Researcher: The target is the eukaryotic cytochrome c oxidase copper chaperone: MGNQISQNVEAASTATAKSNEEPKKLKACCACPETKKVRDACIIENGEENCQHLIEAHKKCMRDLGFNI

The starting design is a minibinder: SEAERRARRAAARMARRMPTARFEAYWDPGLRKAIVRVTHPRSVTEAQLDQILGEPLEEIDDLILRGKLLLQFEPQ

Modeller: All structures here are computed, and each edit's effect is inferred from those predictions rather than measured.

Researcher: What does Leu71→Thr do, in a loop of the binder?

Modeller: The predicted effect is strongly positive, and this mutant becomes the reference, the design that further edits build on. Leu71 rests against the target's Cys29 and hydrogen-bonds through its backbone to the target's Lys36. Threonine keeps both contacts and adds a side-chain hydrogen bond to Lys36, which probably explains the gain. The binder's Phe73 also comes to touch Cys29.

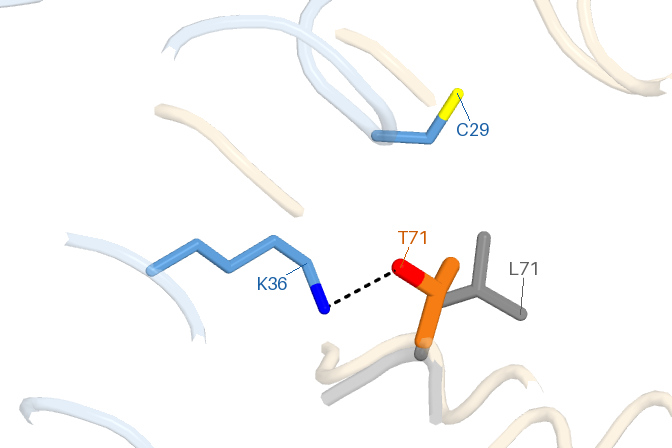
Leu71→Thr is shown with the old side chain in gray, the new one in orange, and target residues Cys29 and Lys36 in blue. These views use one predicted model apiece and draw its polar contacts as dashes; the text follows the consensus of the predictions, so the two can differ.

Researcher: With Thr71 in place, what about Gly54→Lys in the binder's second helix?

Modeller: That is a much poorer predicted binder. Lysine, like glycine, only grazes the target's Lys27, and the binder's Asp50 loses contact with the target's Cys30. Placing a positive charge near another lysine may be unfavorable. Gly54 stays.

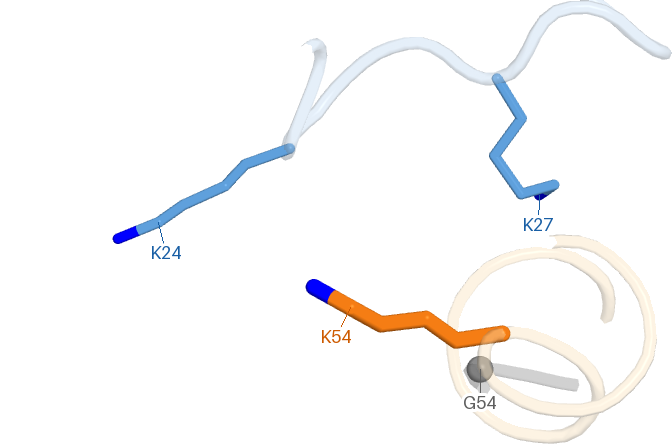
Gly54→Lys is shown with the target's Lys24 and Lys27.

Researcher: How does Lys33→His fare, on the binder's second strand?

Modeller: Its predicted effect is strongly negative. Lys33 forms a salt bridge with the target's Glu48, whereas the histidine mutant cannot be placed reliably on the target. Histidine is shorter and mostly uncharged at neutral pH, so it probably cannot sustain that pairing.

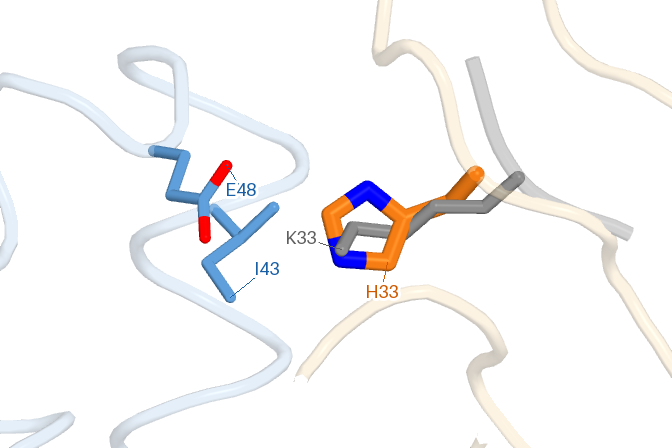
Lys33→His appears beside the target's Ile43 and Glu48.

Researcher: And Asp61→Glu, in the second helix?

Modeller: The predicted effect is about neutral, so the reference keeps Asp61. Aspartate touches the target's Ala28 and hydrogen-bonds to its backbone; the longer glutamate keeps the touch without the bond. Binder residues Glu46 and Gln72 gain contacts with the target's Pro33 and Ile44, respectively, while Leu57 and Thr71 lose theirs with the target's Lys27 and Cys29. These shifts may roughly cancel.

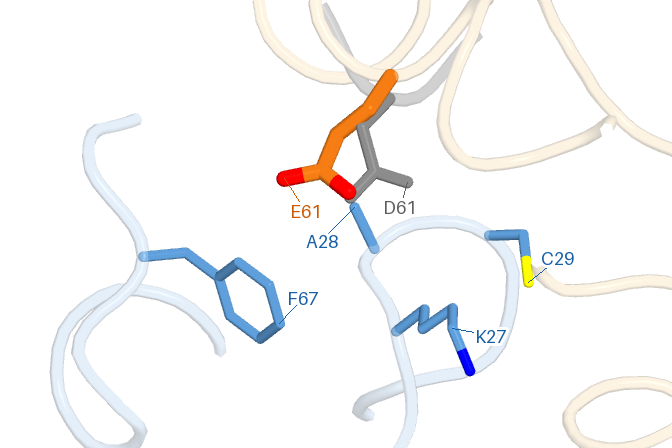
Asp61→Glu is drawn with target residues Lys27, Ala28, Cys29 and Phe67.

Researcher: What happens with Lys33→Asn?

Modeller: It gives a far poorer predicted binder, with no dependable bound arrangement. Asparagine is polar, but has neither the charge nor the reach that lysine seems to need for pairing with the target's Glu48.

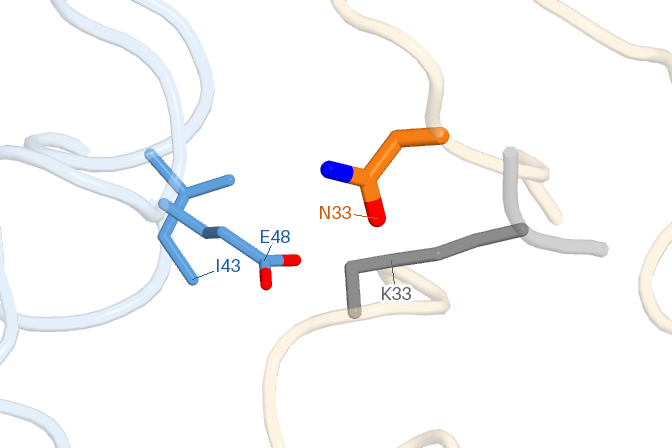
Lys33→Asn is shown with the target's Ile43 and Glu48.

Researcher: What about Glu58→Asn, in the second helix?

Modeller: The predicted effect is negative, and Glu58 stays. Both side chains lie against the target's Lys27, but the binder's Asp61 no longer nestles against the target's Ala28. Removing a negative charge beside Lys27 may cost some attraction, even though no salt bridge is modelled for Glu58.

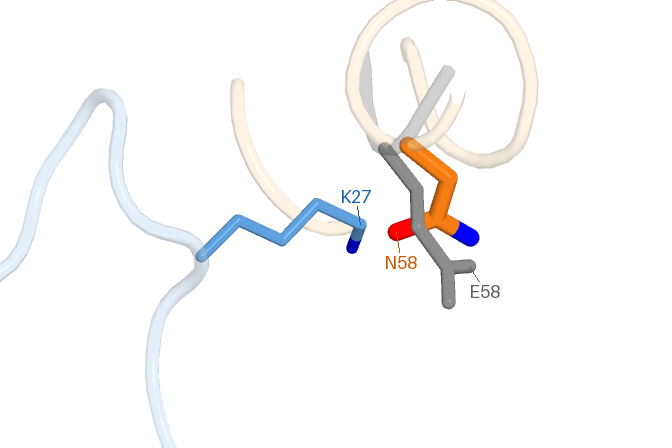
Glu58→Asn appears next to the target's Lys27.

Researcher: Further along that helix, what does Leu65→Phe do?

Modeller: This mutant is a better predicted binder and becomes the reference. Leucine contacts the target's Ala28, Phe67 and Ile69; phenylalanine retains Ala28 and Ile69. Elsewhere, the binder's Glu46 reaches the target's Pro33, and its Leu70 reaches the target's Asp40 and Ile43. In exchange, binder Leu57 leaves target Lys27, and binder Asp61 loses its hydrogen bond and close contact with Ala28. The larger ring may help by changing how the binder sits, since it gains no partners itself.

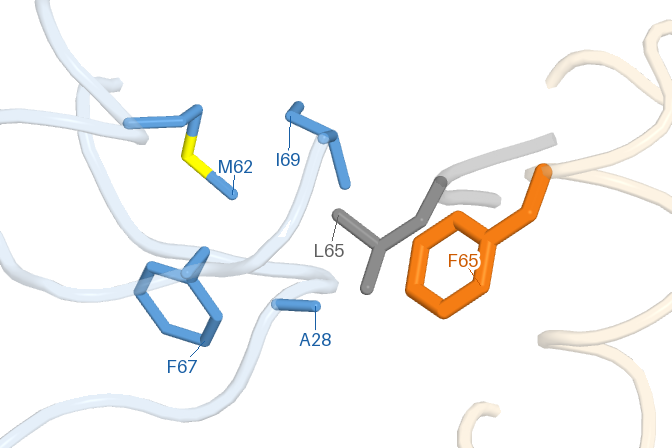
Leu65→Phe is drawn with target residues Ala28, Met62, Phe67 and Ile69.

Researcher: With Phe65 and Thr71 carried forward, how does the loop edit Gln72→Pro fare?

Modeller: The predicted effect is large and negative. Gln72 lies against the target's Ile44, and with proline the binder's placement becomes uncertain. Proline restricts the backbone, which might matter in this particular sequence, but the contacts do not establish a cause.

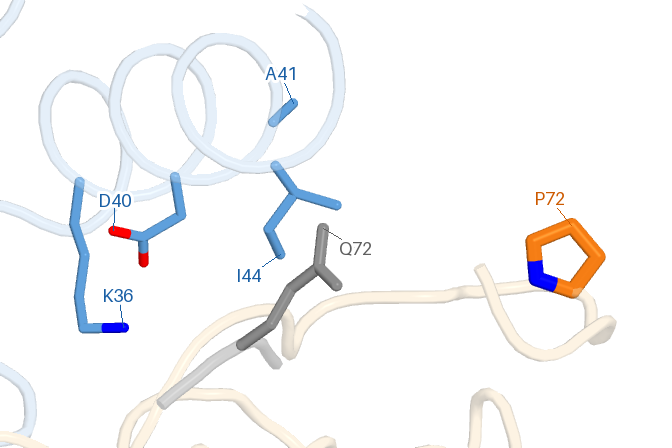
Gln72→Pro is overlaid on the reference's pose, with target residues Lys36, Asp40, Ala41 and Ile44.

Researcher: And Lys33→Gln?

Modeller: It is a much poorer predicted binder, and no trustworthy complex emerges. Glutamine reaches further than asparagine but is also neutral, which suggests that the target's Glu48 needs a charged partner.

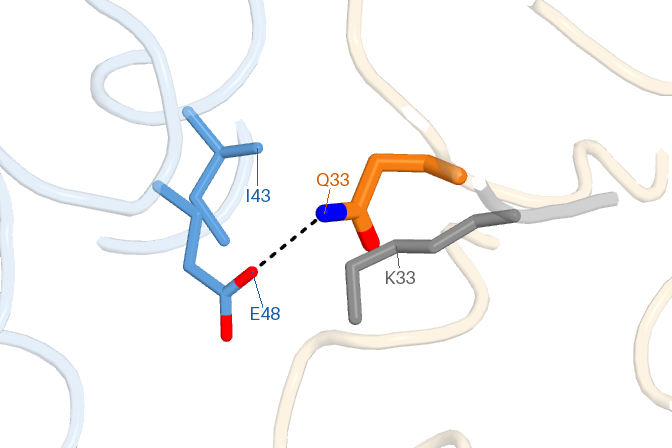
Lys33→Gln appears with the target's Ile43 and Glu48.

Researcher: What comes of combining Asp61→Glu + Thr71→Leu?

Modeller: Together they have a strongly negative predicted effect, and neither is kept. In the reference, Asp61 only brushes the target's Ala28, while Thr71 hydrogen-bonds to the target's Lys36. The mutant has no reliable structure to compare. Losing the threonine hydroxyl is a plausible cause, though this pair cannot separate the edits.

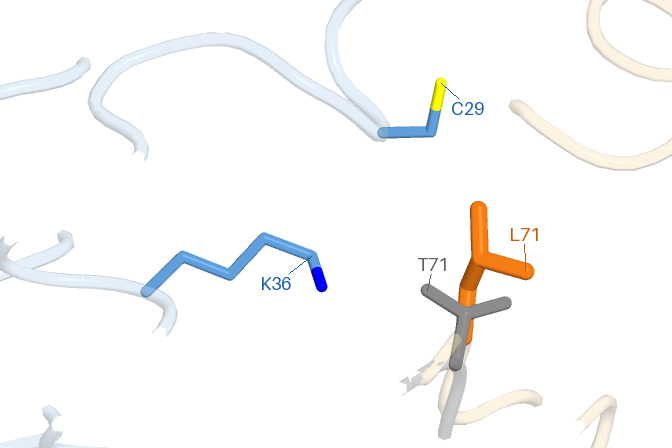
The Thr71→Leu edit is shown with the target's Cys29 and Lys36.

Researcher: What about Leu31→Phe + Gln72→Met, both in binder loops?

Modeller: The result is a far poorer predicted binder. Leu31 sits against the target's Ile43 and Ile44, and Gln72 also meets Ile44. Although both replacements are hydrophobic, the mutant finds no convincing position on the target. Shape may matter at this patch, but either edit could be responsible.

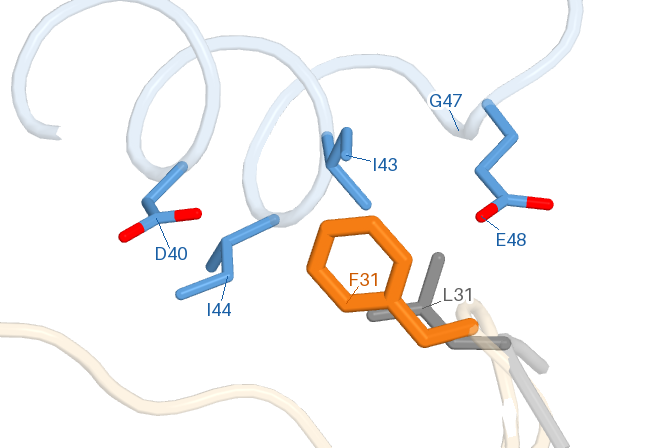
Leu31→Phe is overlaid on the reference's pose, near target residues Asp40, Ile43, Ile44, Gly47 and Glu48.

Researcher: And Asp61→Glu + Gln72→Pro?

Modeller: The predicted effect is positive, and both edits enter the reference. Glu61 settles against the target's Ala28, which aspartate only skimmed, and Pro72 keeps glutamine's contact with the target's Ile44. The binder's Leu70 lets go of the target's Asp40. Proline alone was strongly unfavorable, and glutamate alone was neutral before Phe65 arrived, so these edits appear to depend on their context. The longer acid may restore a foothold that lets the stiffer loop fit.

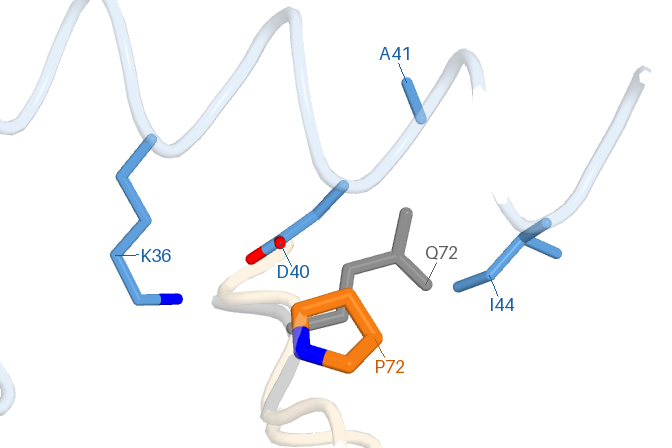
The Gln72→Pro edit is drawn with target residues Lys36, Asp40, Ala41 and Ile44.

Researcher: On this reference, what does Thr71→Leu do by itself?

Modeller: It makes a much poorer predicted binder. The backbone hydrogen bond to the target's Lys36 survives, but the side-chain bond disappears, and the binder's Glu61 loses contact with the target's Ala28. This isolated reversal supports the idea that threonine's hydroxyl matters.

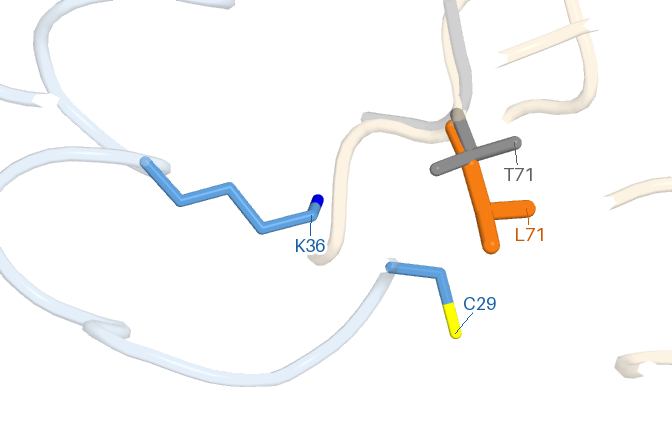
Thr71→Leu appears beside the target's Cys29 and Lys36.

Researcher: How does Glu61→Asp + Pro72→Ser compare?

Modeller: Its predicted effect is strongly negative. Close contact with the target's Ala28 fades to a graze with Asp61. Where proline rested on the target's Ile44, serine only skims it and nearby Lys36 and Asp40. The binder's Leu31 also loses Ile44, although its Leu70 regains Asp40. Both edited sites seem looser, so neither edit can take sole blame.

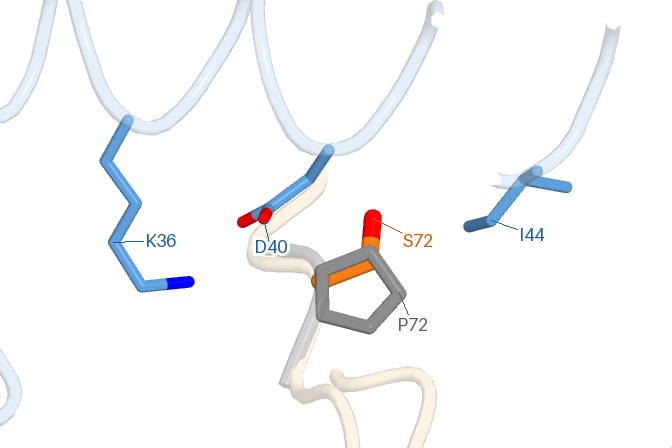
The Pro72→Ser edit is shown with target residues Lys36, Asp40 and Ile44.

Researcher: What about Phe65→Tyr + Pro72→Asn?

Modeller: That mutant is a far poorer predicted binder. Tyr65 keeps the target's Ile69 but loses its Ala28, while Asn72 still meets the target's Ile44. An added hydroxyl may suit the nonpolar patch badly, or the loop may miss proline's rigidity; the pair leaves this open.

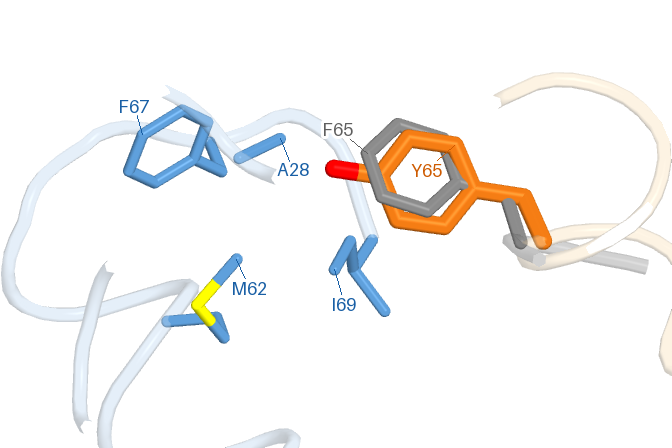
The Phe65→Tyr edit is drawn with target residues Ala28, Met62, Phe67 and Ile69.

Researcher: On the binder's third strand, what does Phe73→Met do?

Modeller: It has a large negative predicted effect. Phe73 lies against the target's Cys30 and Lys36, and with methionine the bound arrangement is unresolved. A flexible chain probably cannot replace the ring's broad, rigid surface.

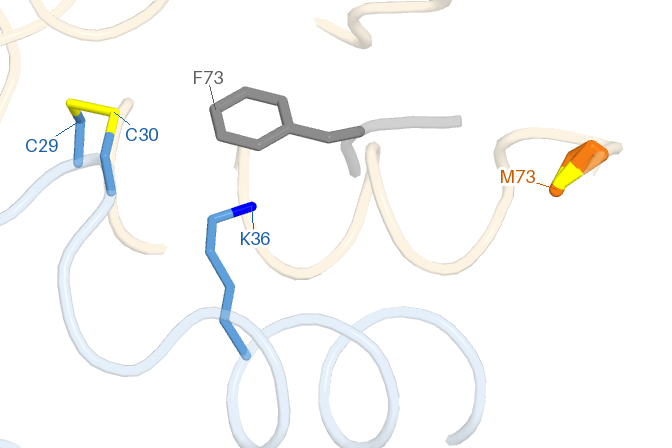
Phe73→Met is overlaid on the reference's pose, with target residues Cys29, Cys30 and Lys36.

Researcher: And Lys33→Met?

Modeller: This is a much poorer predicted binder, with no reliable placement. Lys33 now leans on the target's Ile43 as well as pairing with its Glu48. Methionine mimics lysine's nonpolar stem but lacks its charge. Taken with histidine, asparagine and glutamine, it points to the salt bridge as the key feature.

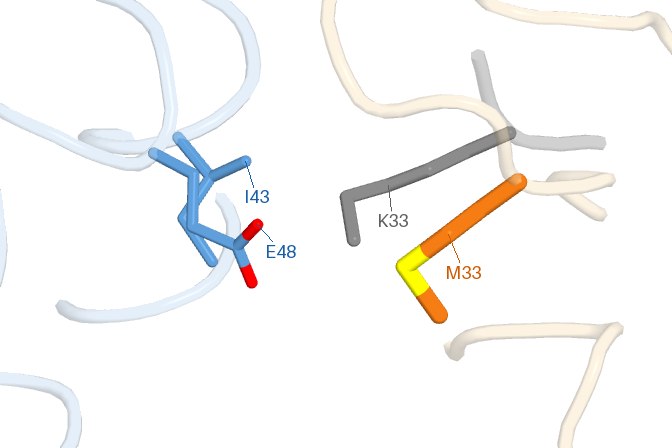
Lys33→Met is overlaid on the reference's pose, beside the target's Ile43 and Glu48.

Researcher: What does Asp50→Glu do, in the second helix?

Modeller: The predicted effect is strongly negative. Asp50 fits against the target's Leu26, Lys27 and Cys30. It forms a salt bridge with Lys27, plus hydrogen bonds involving each residue's backbone. Glutamate preserves the charge, yet yields no dependable complex, suggesting that its extra length disrupts this geometry.

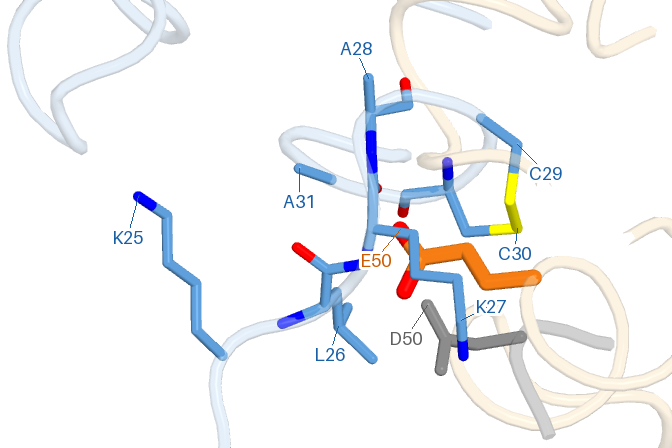
Asp50→Glu is overlaid on the reference's pose, along target residues Lys25 through Ala31.

Researcher: And Asp50→Ala?

Modeller: It too is a far poorer predicted binder, with an uncertain position on the target. Alanine removes the carboxylate that engages the target's Lys27. Alongside glutamate, this suggests that the site needs both the acidic group and its short reach.

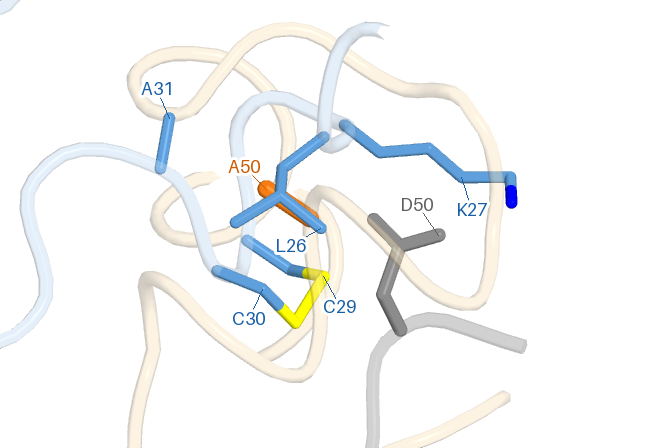
Asp50→Ala is overlaid on the reference's pose, with target residues including Leu26, Lys27 and Cys30.

Researcher: Which design comes out best overall?

Modeller: The one carrying Asp61→Glu + Leu65→Phe + Leu71→Thr + Gln72→Pro. It is a far better predicted binder than the start, with a confidently modelled interface.

Its sequence is: SEAERRARRAAARMARRMPTARFEAYWDPGLRKAIVRVTHPRSVTEAQLDQILGEPLEEIEDLIFRGKLLTPFEPQ

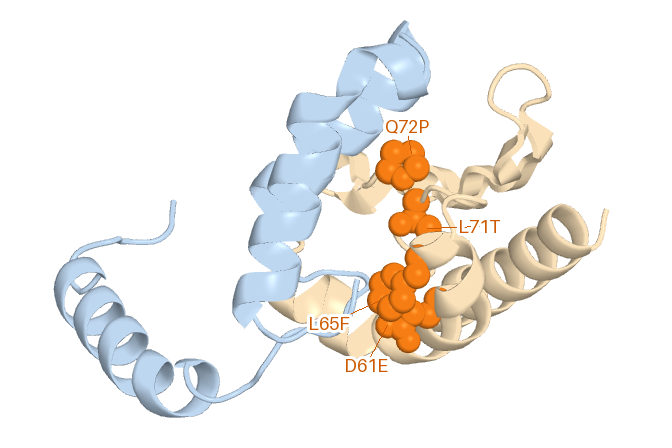
The whole final complex shows the target in pale blue and the binder in pale orange, with side chains that differ from the start as orange spheres.

Researcher: What does this target want from a binder?

Modeller: The predictions favor precisely placed polar anchors. The binder's Asp50 offers a short acid to the target's Lys27, its Lys33 a long positive side chain to the target's Glu48, and its Thr71 a hydroxyl to the target's Lys36.

Around these, they favor nonpolar contact: binder Phe65 against target Ala28 and Ile69, binder Phe73 against target Cys30 and Lys36, and binder Leu31 and Leu70 over target Ile43 and Ile44. The binder's Pro72 joins that last patch, but is favored only in the company of Glu61.

They argue against removing the charge at binder positions 33, 50 or 58, lengthening Asp50, putting lysine at 54, returning Thr71 to leucine, or trading Phe73's ring for methionine. Positions 61 and 72 are best judged together, since their separate edits do not foretell the pair's predicted effect.